Scientist: The binder covers a mostly helical surface, part charged and part hydrophobic, on the CheY-like receiver domain of a Cyanobacteriota response regulator that also has a winged-helix DNA-binding domain. It is a nanobody, numbered sequentially rather than by an antibody scheme.

The target is: MSQILIVEDSKLEADKLKKCLEGQGFSILVVTSGEEAEIRLKTFKPNLIVLDVILPGESGFELCRKLKTEPATQSIPIVIYSTKDKQIDRTWGDMSGADAYLSKTVDEPTLLQTVNRLLG

The starting nanobody is: EVQVVESGGGLVQPGGSLRLSCAASGFTFSSGYNDMAWYRQAPGNQHERVAIIFSNGVTNYPDSVKGRFTISRDNAKNTGYLQMNSLKSEDTAVYYCARGLFSYSTDHFYIYWGQGTQVTVSS

Modelled complex:
């Protein structure tokens, strides 16, 4: 069973993502900040991370870059899932090392297709 | 003034090699969290990142160039490089150096682009 870490500070958004992904048989852990994610990743190795860039404290761009530059976490696929969907934001995600960048306006099939592709 | 300037482009035959340079001024690659990437753009296409080297030395490449392109930097010369081997016609594009800077103190991500250098792979 693939394990997914969700980094999202909005309870509403986190619950929506969790419900969607659990419906596909994934095991879900939710954290609400980049700092909490870093603590959990010291002892928890998810198969994929879904990451909002609008977070309290460090941004999801900062977190993504940090995880992609550390040997312990650099291989974990990261999907940015954000309302920030302008071209400059997508370029920042790309420069941070993200494996995919999805607008929160995409439908569930698109999200699931992306997650399954990166897990495959 | 913060600048990156590309050089080393030109005309080369398929199977050939080129080395692109990215000279930095107004900042030092070795200070802070300066990342360097190479992007390319052919007419009618979107930008494609072809290599990145993070400030800690970690590199990444897309499958289209992996094994053929190598990104590096020389901190003493404040210059980054892209070694391109086994060039193909589809590698024809304008190549851009990009400096990515993440400032933890301001929580901002900055991207500074060069003006580009043309690479043409043609027989």
């Amino acid at each position: 069973m693939s394990q997914i870490l969700i980094v999202e500070d909005s309870k509403l958004e986190a619950d929506k993502l969790k419900k969607c992904l659990e419906g596909q048989g994934f095991s879900i852990l939710v954290v609400t900040s980049g700092e909490e994610a870093e603590i959990r990743l010291k002892t928890f190795k998810p198969n994929l991370i879904v990451l909002d860039v609008i977070l309290p404290g460090e941004s999801g761009f900062e977190l993504c870059r940090k995880l992609k530059t550390e040997p312990a976490t650099q291989s974990i696929p990261i999907v940015i899932y954000s309302t920030k969907d302008k071209q400059i934001d997508r370029t920042w995600g790309d420069m941070s090392g993200a494996d995919a960048y999805l607008s929160k306006t995409v439908d569930e099939p698109t999200l699931l297709q992306t997650v399954n592709r990166l897990l495959g | 003034e913060v600048q990156v300037v590309e050089s080393g482009g030109g005309l080369v035959q398929p199977g050939g090699s080129l080395r692109l340079s990215c000279a930095a001024s107004g900042f030092t690659f070795s200070s802070g969290y300066n990342d360097m990437a190479w992007y390319r753009q052919a007419p009618g296409n979107q930008h494609e990142r072809v290599a990145i080297i993070f400030s800690n030395g970690v590199t990444n490449y897309p499958d289209s160039v992996k094994g053929r392109f190598t990104i590096s930097r020389d901190n003493a010369k404040n210059t980054g490089y892209l070694q391109m081997n086994s060039l193909k016609s589809e590698d024809t594009a304008v190549y851009y150096c990009a400096r990515g800077l993440f400032s933890y103190s301001t929580d901002h991500f900055y991207i500074y682009w060069g003006q580009g250098t043309q690479v043409t792979v043609s027989s």

Colleague: All structures and outcomes here are computed, not measured by experiment. Each variant is compared with its parent, the best design so far.

Scientist: Is D35->Y worse at binding than the starting design?

Colleague: Yes, it is predicted to be far worse. In CDR1, D35 forms a salt bridge with target R65. With tyrosine the binder cannot be placed reliably, plausibly because a bulky neutral ring replaces the complementary charge.

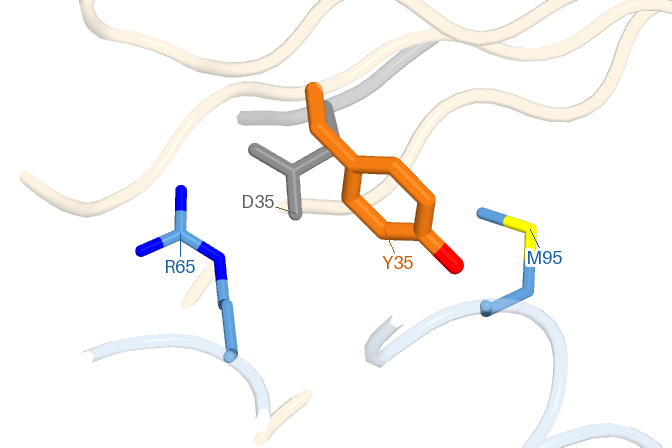
D35->Y, overlaid on the parent's pose near target R65 and M95, with the old side chain gray, the new orange and target residues blue. Only one of the repeated predictions is pictured each time, with dashes for its possible hydrogen bonds; the text follows the consensus of the predictions, so the two can differ.

Scientist: What does I111->V do to binding?

Colleague: It strengthens predicted binding, so this variant becomes the parent. In CDR3, isoleucine touches target T91, W92 and M95, while valine keeps only T91. The contacts don't explain the gain, though a shorter side chain may let the loop settle better.

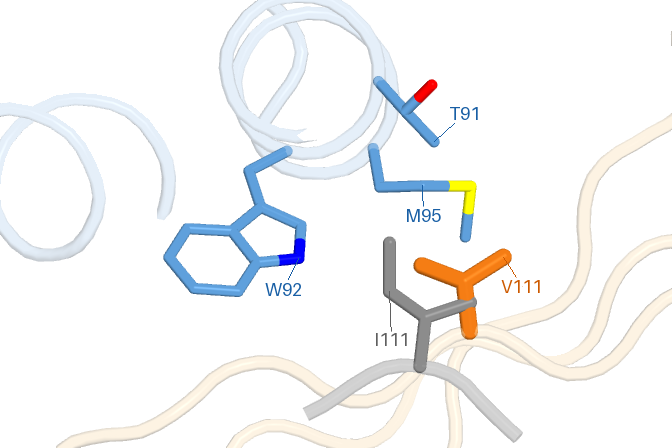
I111->V beside target T91, W92 and M95.

Scientist: Does F109->S lose or gain affinity?

Colleague: It loses predicted affinity. The parent's CDR3 phenylalanine rests against target F61, W92 and S96. Serine reaches only W92, and is probably too small and polar to cover that largely aromatic patch.

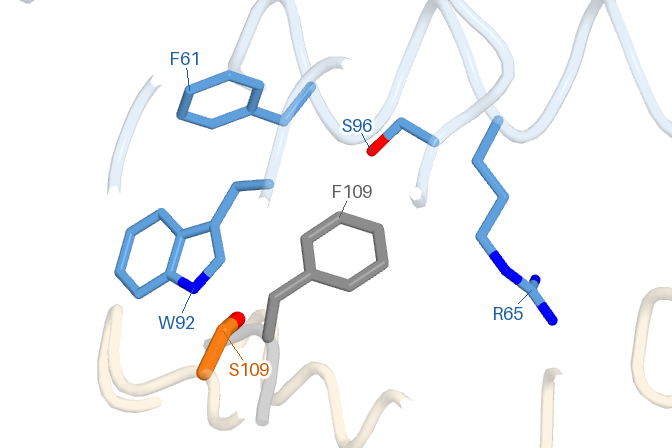
F109->S among target F61, R65, W92 and S96.

Scientist: Is F109->V worse than the parent?

Colleague: Yes, modelled binding is weaker. Valine touches target M95, and its backbone hydrogen-bonds to target W92. Binder R49 and H108 also pick up target G97 and W92, respectively, but these additions apparently cannot replace the ring's broad packing.

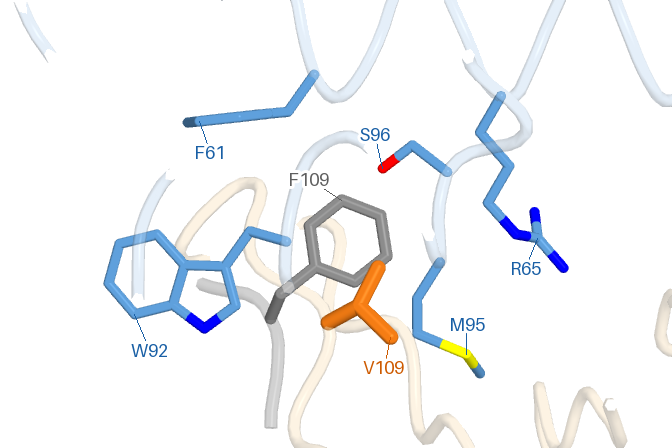
F109->V among target F61, W92, M95 and S96.

Scientist: How does F54->I affect binding?

Colleague: It greatly weakens predicted binding. This CDR2 ring lies against target R65, K68, T69 and S96, and isoleucine leaves the docking uncertain. A flat ring may suit the long arginine and lysine side chains better than a branched group does.

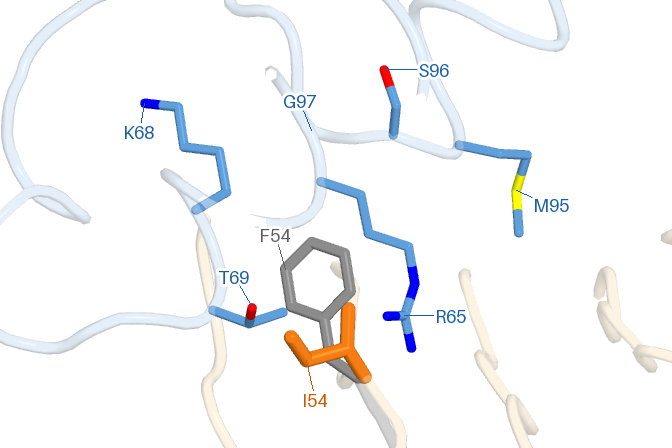
F54->I, overlaid on the parent's pose near target R65, K68, T69 and S96.

Scientist: Does S55->F/R99->N/Y104->L lose or gain affinity?

Colleague: It is expected to lose a great deal. In the parent, CDR2's S55 hydrogen-bonds to target R65, while CDR3's R99 grazes target M95 and its Y104 leans on target E62. The variant has no dependable binding geometry, and no single swap can be blamed.

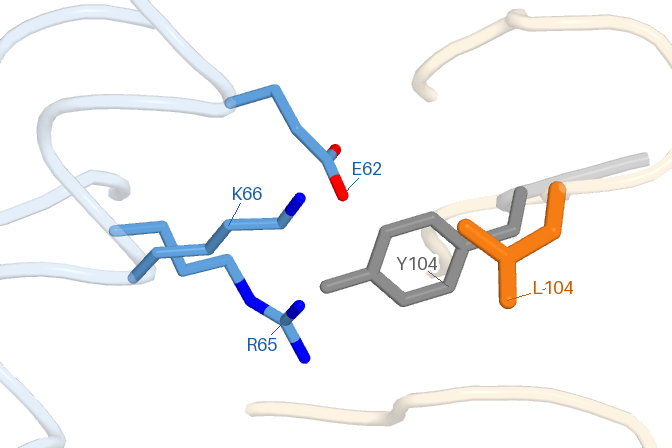
Y104->L beside target E62, R65 and K66.

Scientist: Is V58->N a worse binder than the parent?

Colleague: Yes, far worse in the prediction. CDR2's valine sits against target T69, and with asparagine the binder's position is unresolved. Burying an amide without a good hydrogen-bond partner may be costly there.

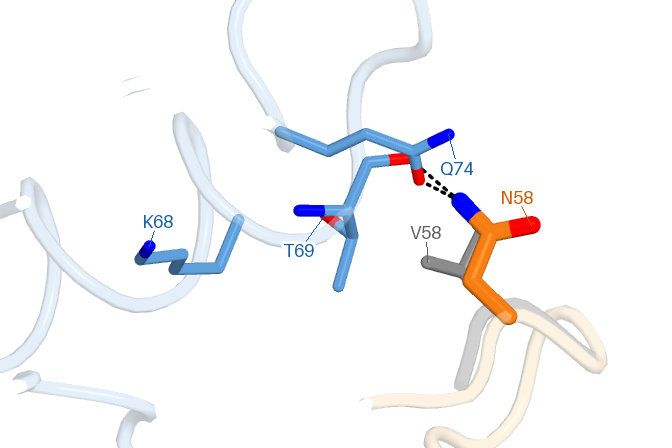
V58->N near target K68, T69 and Q74.

Scientist: What does N56->K do?

Colleague: It weakens computed binding. In CDR2, asparagine touches target T69 and hydrogen-bonds to its backbone. Lysine instead forms a salt bridge with target E70, which seems a poor trade for the shorter side chain's close fit.

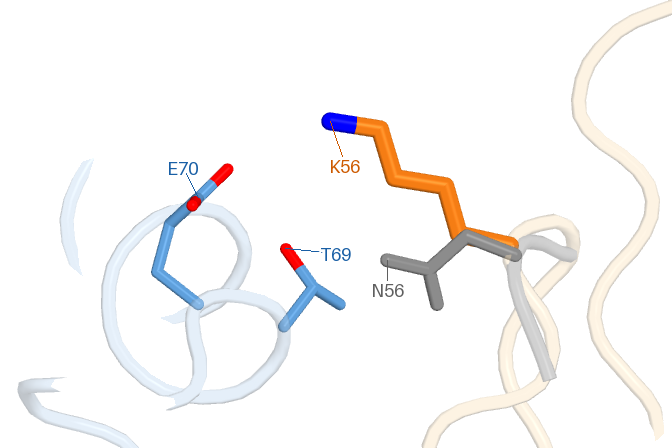
N56->K beside target T69 and E70.

Scientist: Does affinity fall or rise with A37->Y/F54->K/D107->N?

Colleague: Predicted affinity falls sharply, and no trustworthy complex emerges. CDR1's small A37 touches target M95, where tyrosine could crowd. Lysine at binder position 54 would replace ring packing with positive charge near target R65 and K68. Neutralizing CDR3's D107 might ease repulsion from target E62, but these effects cannot be separated.

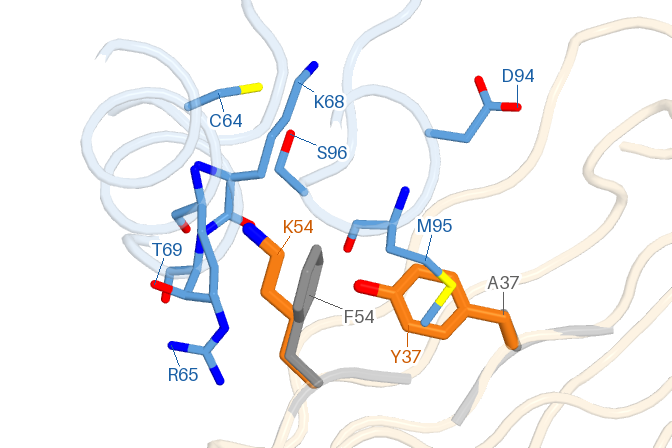
A37->Y/F54->K, overlaid on the parent's pose near target R65, K68, D94 and M95.

Scientist: Is N56->Y worse than the parent?

Colleague: Yes, it is predicted to be much worse. Asparagine's bond to the target's T69 backbone gives way to an uncertain arrangement of the whole binder. The ring may be too large to fit as the amide does.

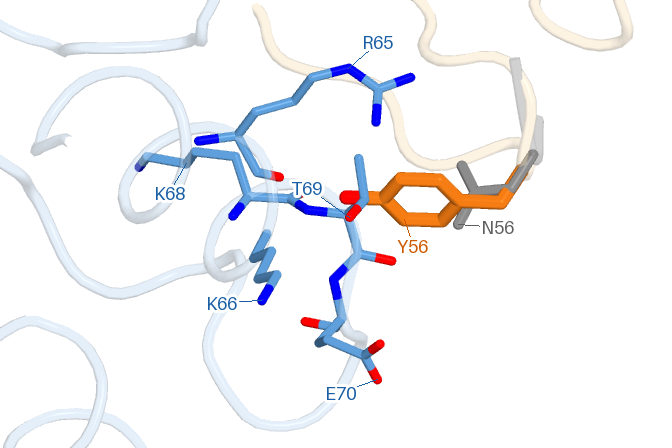
N56->Y, overlaid on the parent's pose near target K66, T69 and E70.

Scientist: What happens to binding with N56->G?

Colleague: It weakens in the model. The binder adopts a different pose, with glycine's backbone hydrogen-bonding to target E62 in place of the T69 contact. Since longer, bulkier and smaller replacements all lose, asparagine's particular size and polarity probably matter.

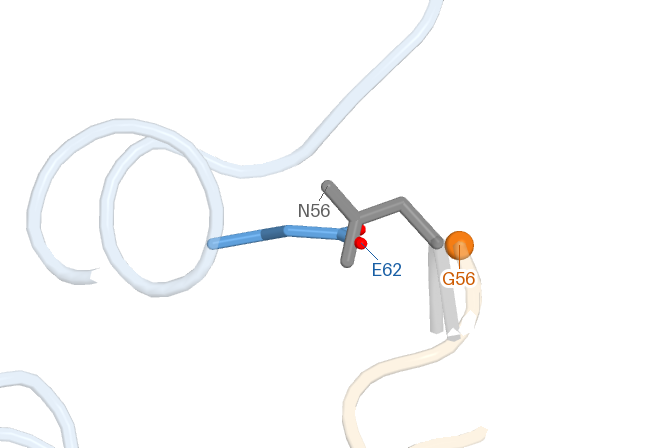
N56->G near target E62, with the parent overlaid on the variant's pose.

Scientist: Does N60->P lose or gain affinity?

Colleague: It loses heavily in the prediction. This CDR2 asparagine only brushes target K68 and Q74, yet proline leaves the binding mode unclear. Such faint contacts explain little; proline may distort the backbone supporting the loop.

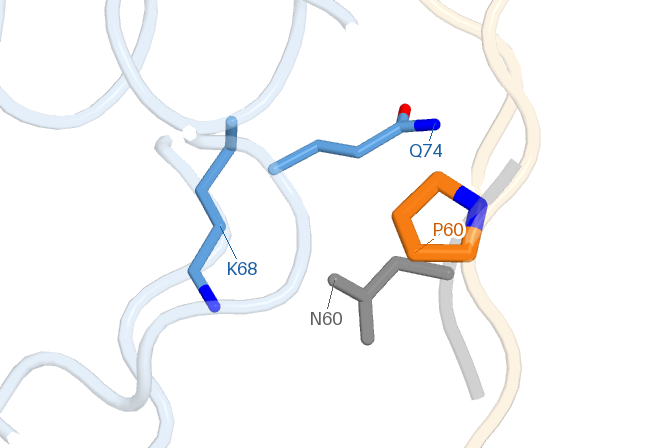
N60->P beside target K68 and Q74.

Scientist: Is N34->L/V58->S/F109->I worse at binding?

Colleague: Yes, computed binding is far worse, with no reliable placement. CDR1's N34 has no consistent target contact, but binder V58 meets target T69, and binder F109 meets target F61, W92 and S96. Disturbing that packing could contribute, though no swap is isolated here.

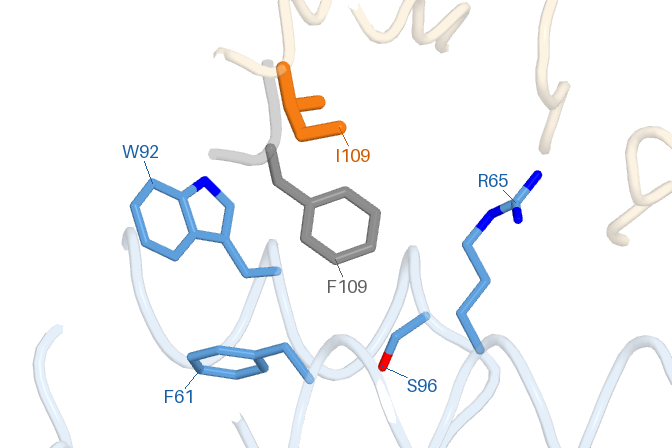
F109->I, overlaid on the parent's pose near target F61, W92 and S96.

Scientist: What does G100->Y do to binding?

Colleague: It weakens predicted binding severely. This CDR3 glycine just skims target M95, and the tyrosine variant has no convincing fit. There may be no room for a ring, or the loop may need glycine's flexibility.

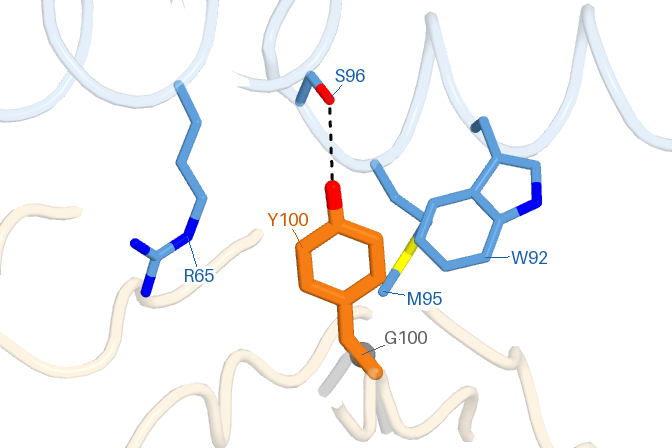
G100->Y among target R65, W92, M95 and S96.

Scientist: Does I52->L/V58->L/N60->H lose or gain affinity?

Colleague: It gains predicted affinity, and all three CDR2 swaps join V111 in the parent. L52 keeps the contact with target M95, while L58 extends from target T69 to Q74. H60 rests against target K68 and Q74, which asparagine hardly reaches, and hydrogen-bonds to the K68 backbone. Binder Y33 also regains its starting contact with target R65. Fuller coverage plausibly helps, but the credit belongs to the set.

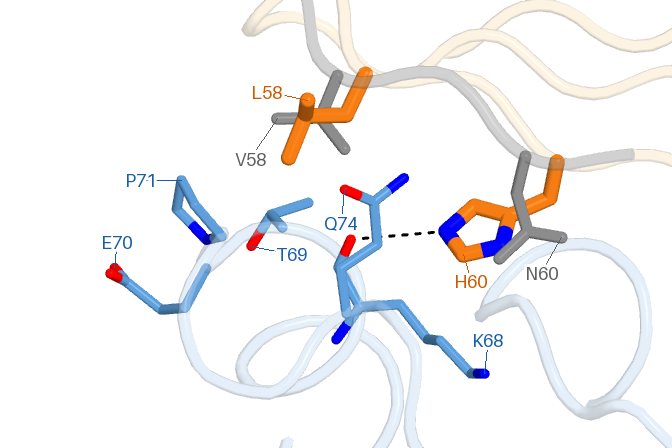
V58->L/N60->H beside target K68, T69 and Q74.

Scientist: Is Y104->I worse than this parent?

Colleague: Yes, modelled binding is far worse. CDR3's tyrosine lies against target E62, which isoleucine scarcely reaches. Binder D107 also stops sitting near the like-charged E62, which ought to help, so the contacts only partly explain the loss. The ring may help position the loop.

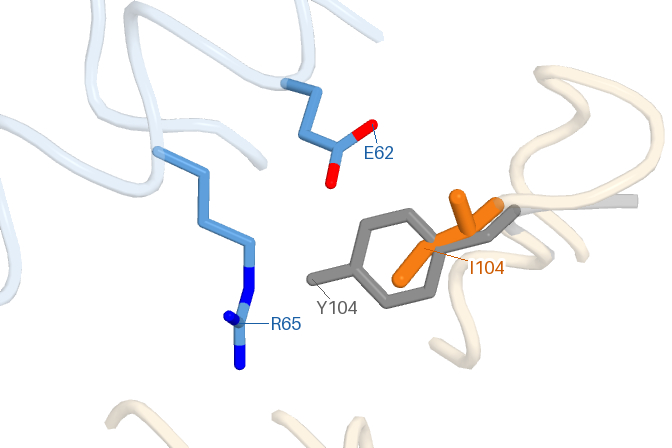
Y104->I near target E62 and R65.

Scientist: How does Y33->Q change binding?

Colleague: Predicted binding holds steady, and the parent keeps tyrosine. In CDR1, packing against target R65 becomes a hydrogen bond to it, while binder L58 adds a contact with target P71. The exchange appears roughly even.

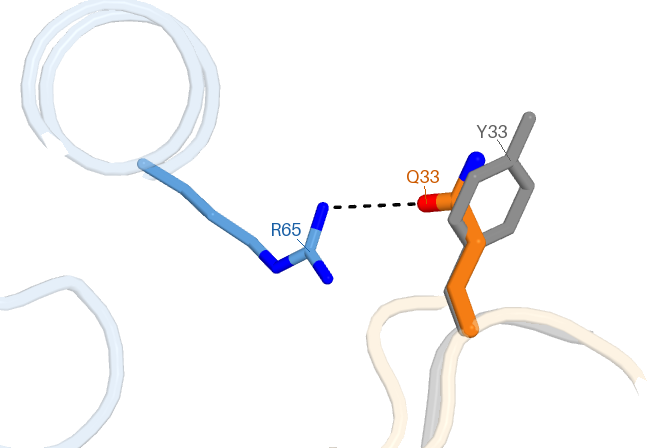
Y33->Q beside target R65.

Scientist: Does Y110->E lose or gain affinity?

Colleague: It gains computed affinity and is carried forward. Neither residue at this CDR3 position consistently touches the target, so the effect is probably indirect. Binder R49 recovers the starting design's salt bridge with target D94, and binder F109 adds packing against target I88.

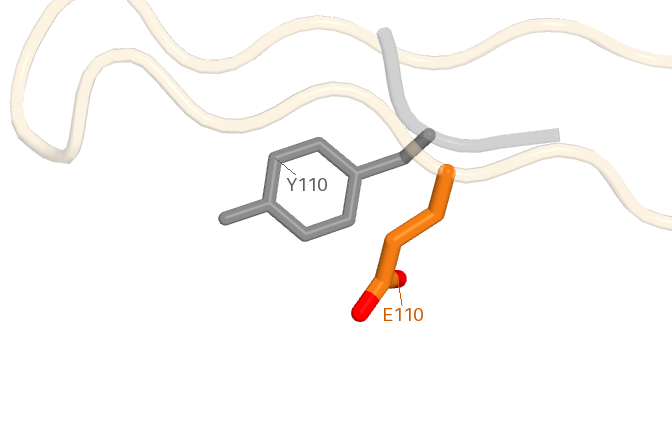
Y110->E, with no target residue close enough to draw.

Scientist: Which design is best overall?

Colleague: The one carrying I52->L/V58->L/N60->H/Y110->E/I111->V. It is predicted to bind far better than the start, with a confidently modelled interface.

Its sequence is: EVQVVESGGGLVQPGGSLRLSCAASGFTFSSGYNDMAWYRQAPGNQHERVALIFSNGLTHYPDSVKGRFTISRDNAKNTGYLQMNSLKSEDTAVYYCARGLFSYSTDHFEVYWGQGTQVTVSS

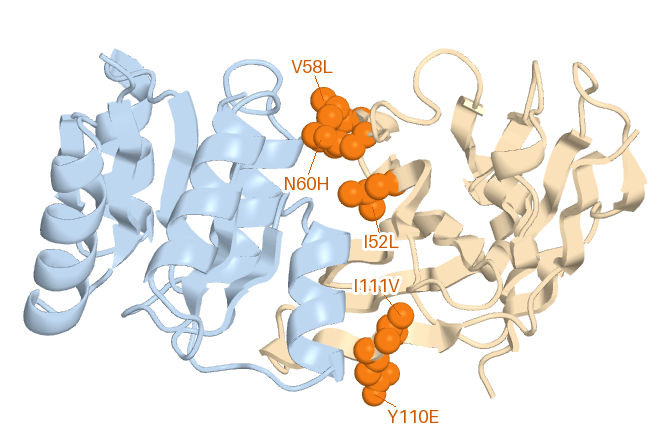
The final complex, with the target pale blue, the binder pale orange and side chains that differ from the start as orange spheres.

Scientist: What does this target want from a binder?

Colleague: Around target R65, the predictions favor an acidic residue at binder position 35 and an aromatic ring at 54. Binder S55 adds a hydrogen bond, and position 33 accepts tyrosine or glutamine. Along target K68, T69 and Q74, they favor asparagine at 56, with leucine at 58 and histidine at 60. Those two come as a set with leucine at 52, which meets target M95.

On the target helix bearing I88, T91 and W92, they favor phenylalanine at binder position 109 and a compact valine at 111, while framework Y39 and R49 make polar contacts with target D94. Elsewhere in CDR3, they prefer tyrosine at 104 and glutamate at 110.

They argue against replacing the binder's rings at 54, 104 or 109 with smaller side chains, putting bulky rings at 35, 56 or 100, making 58 polar, or placing proline at 60.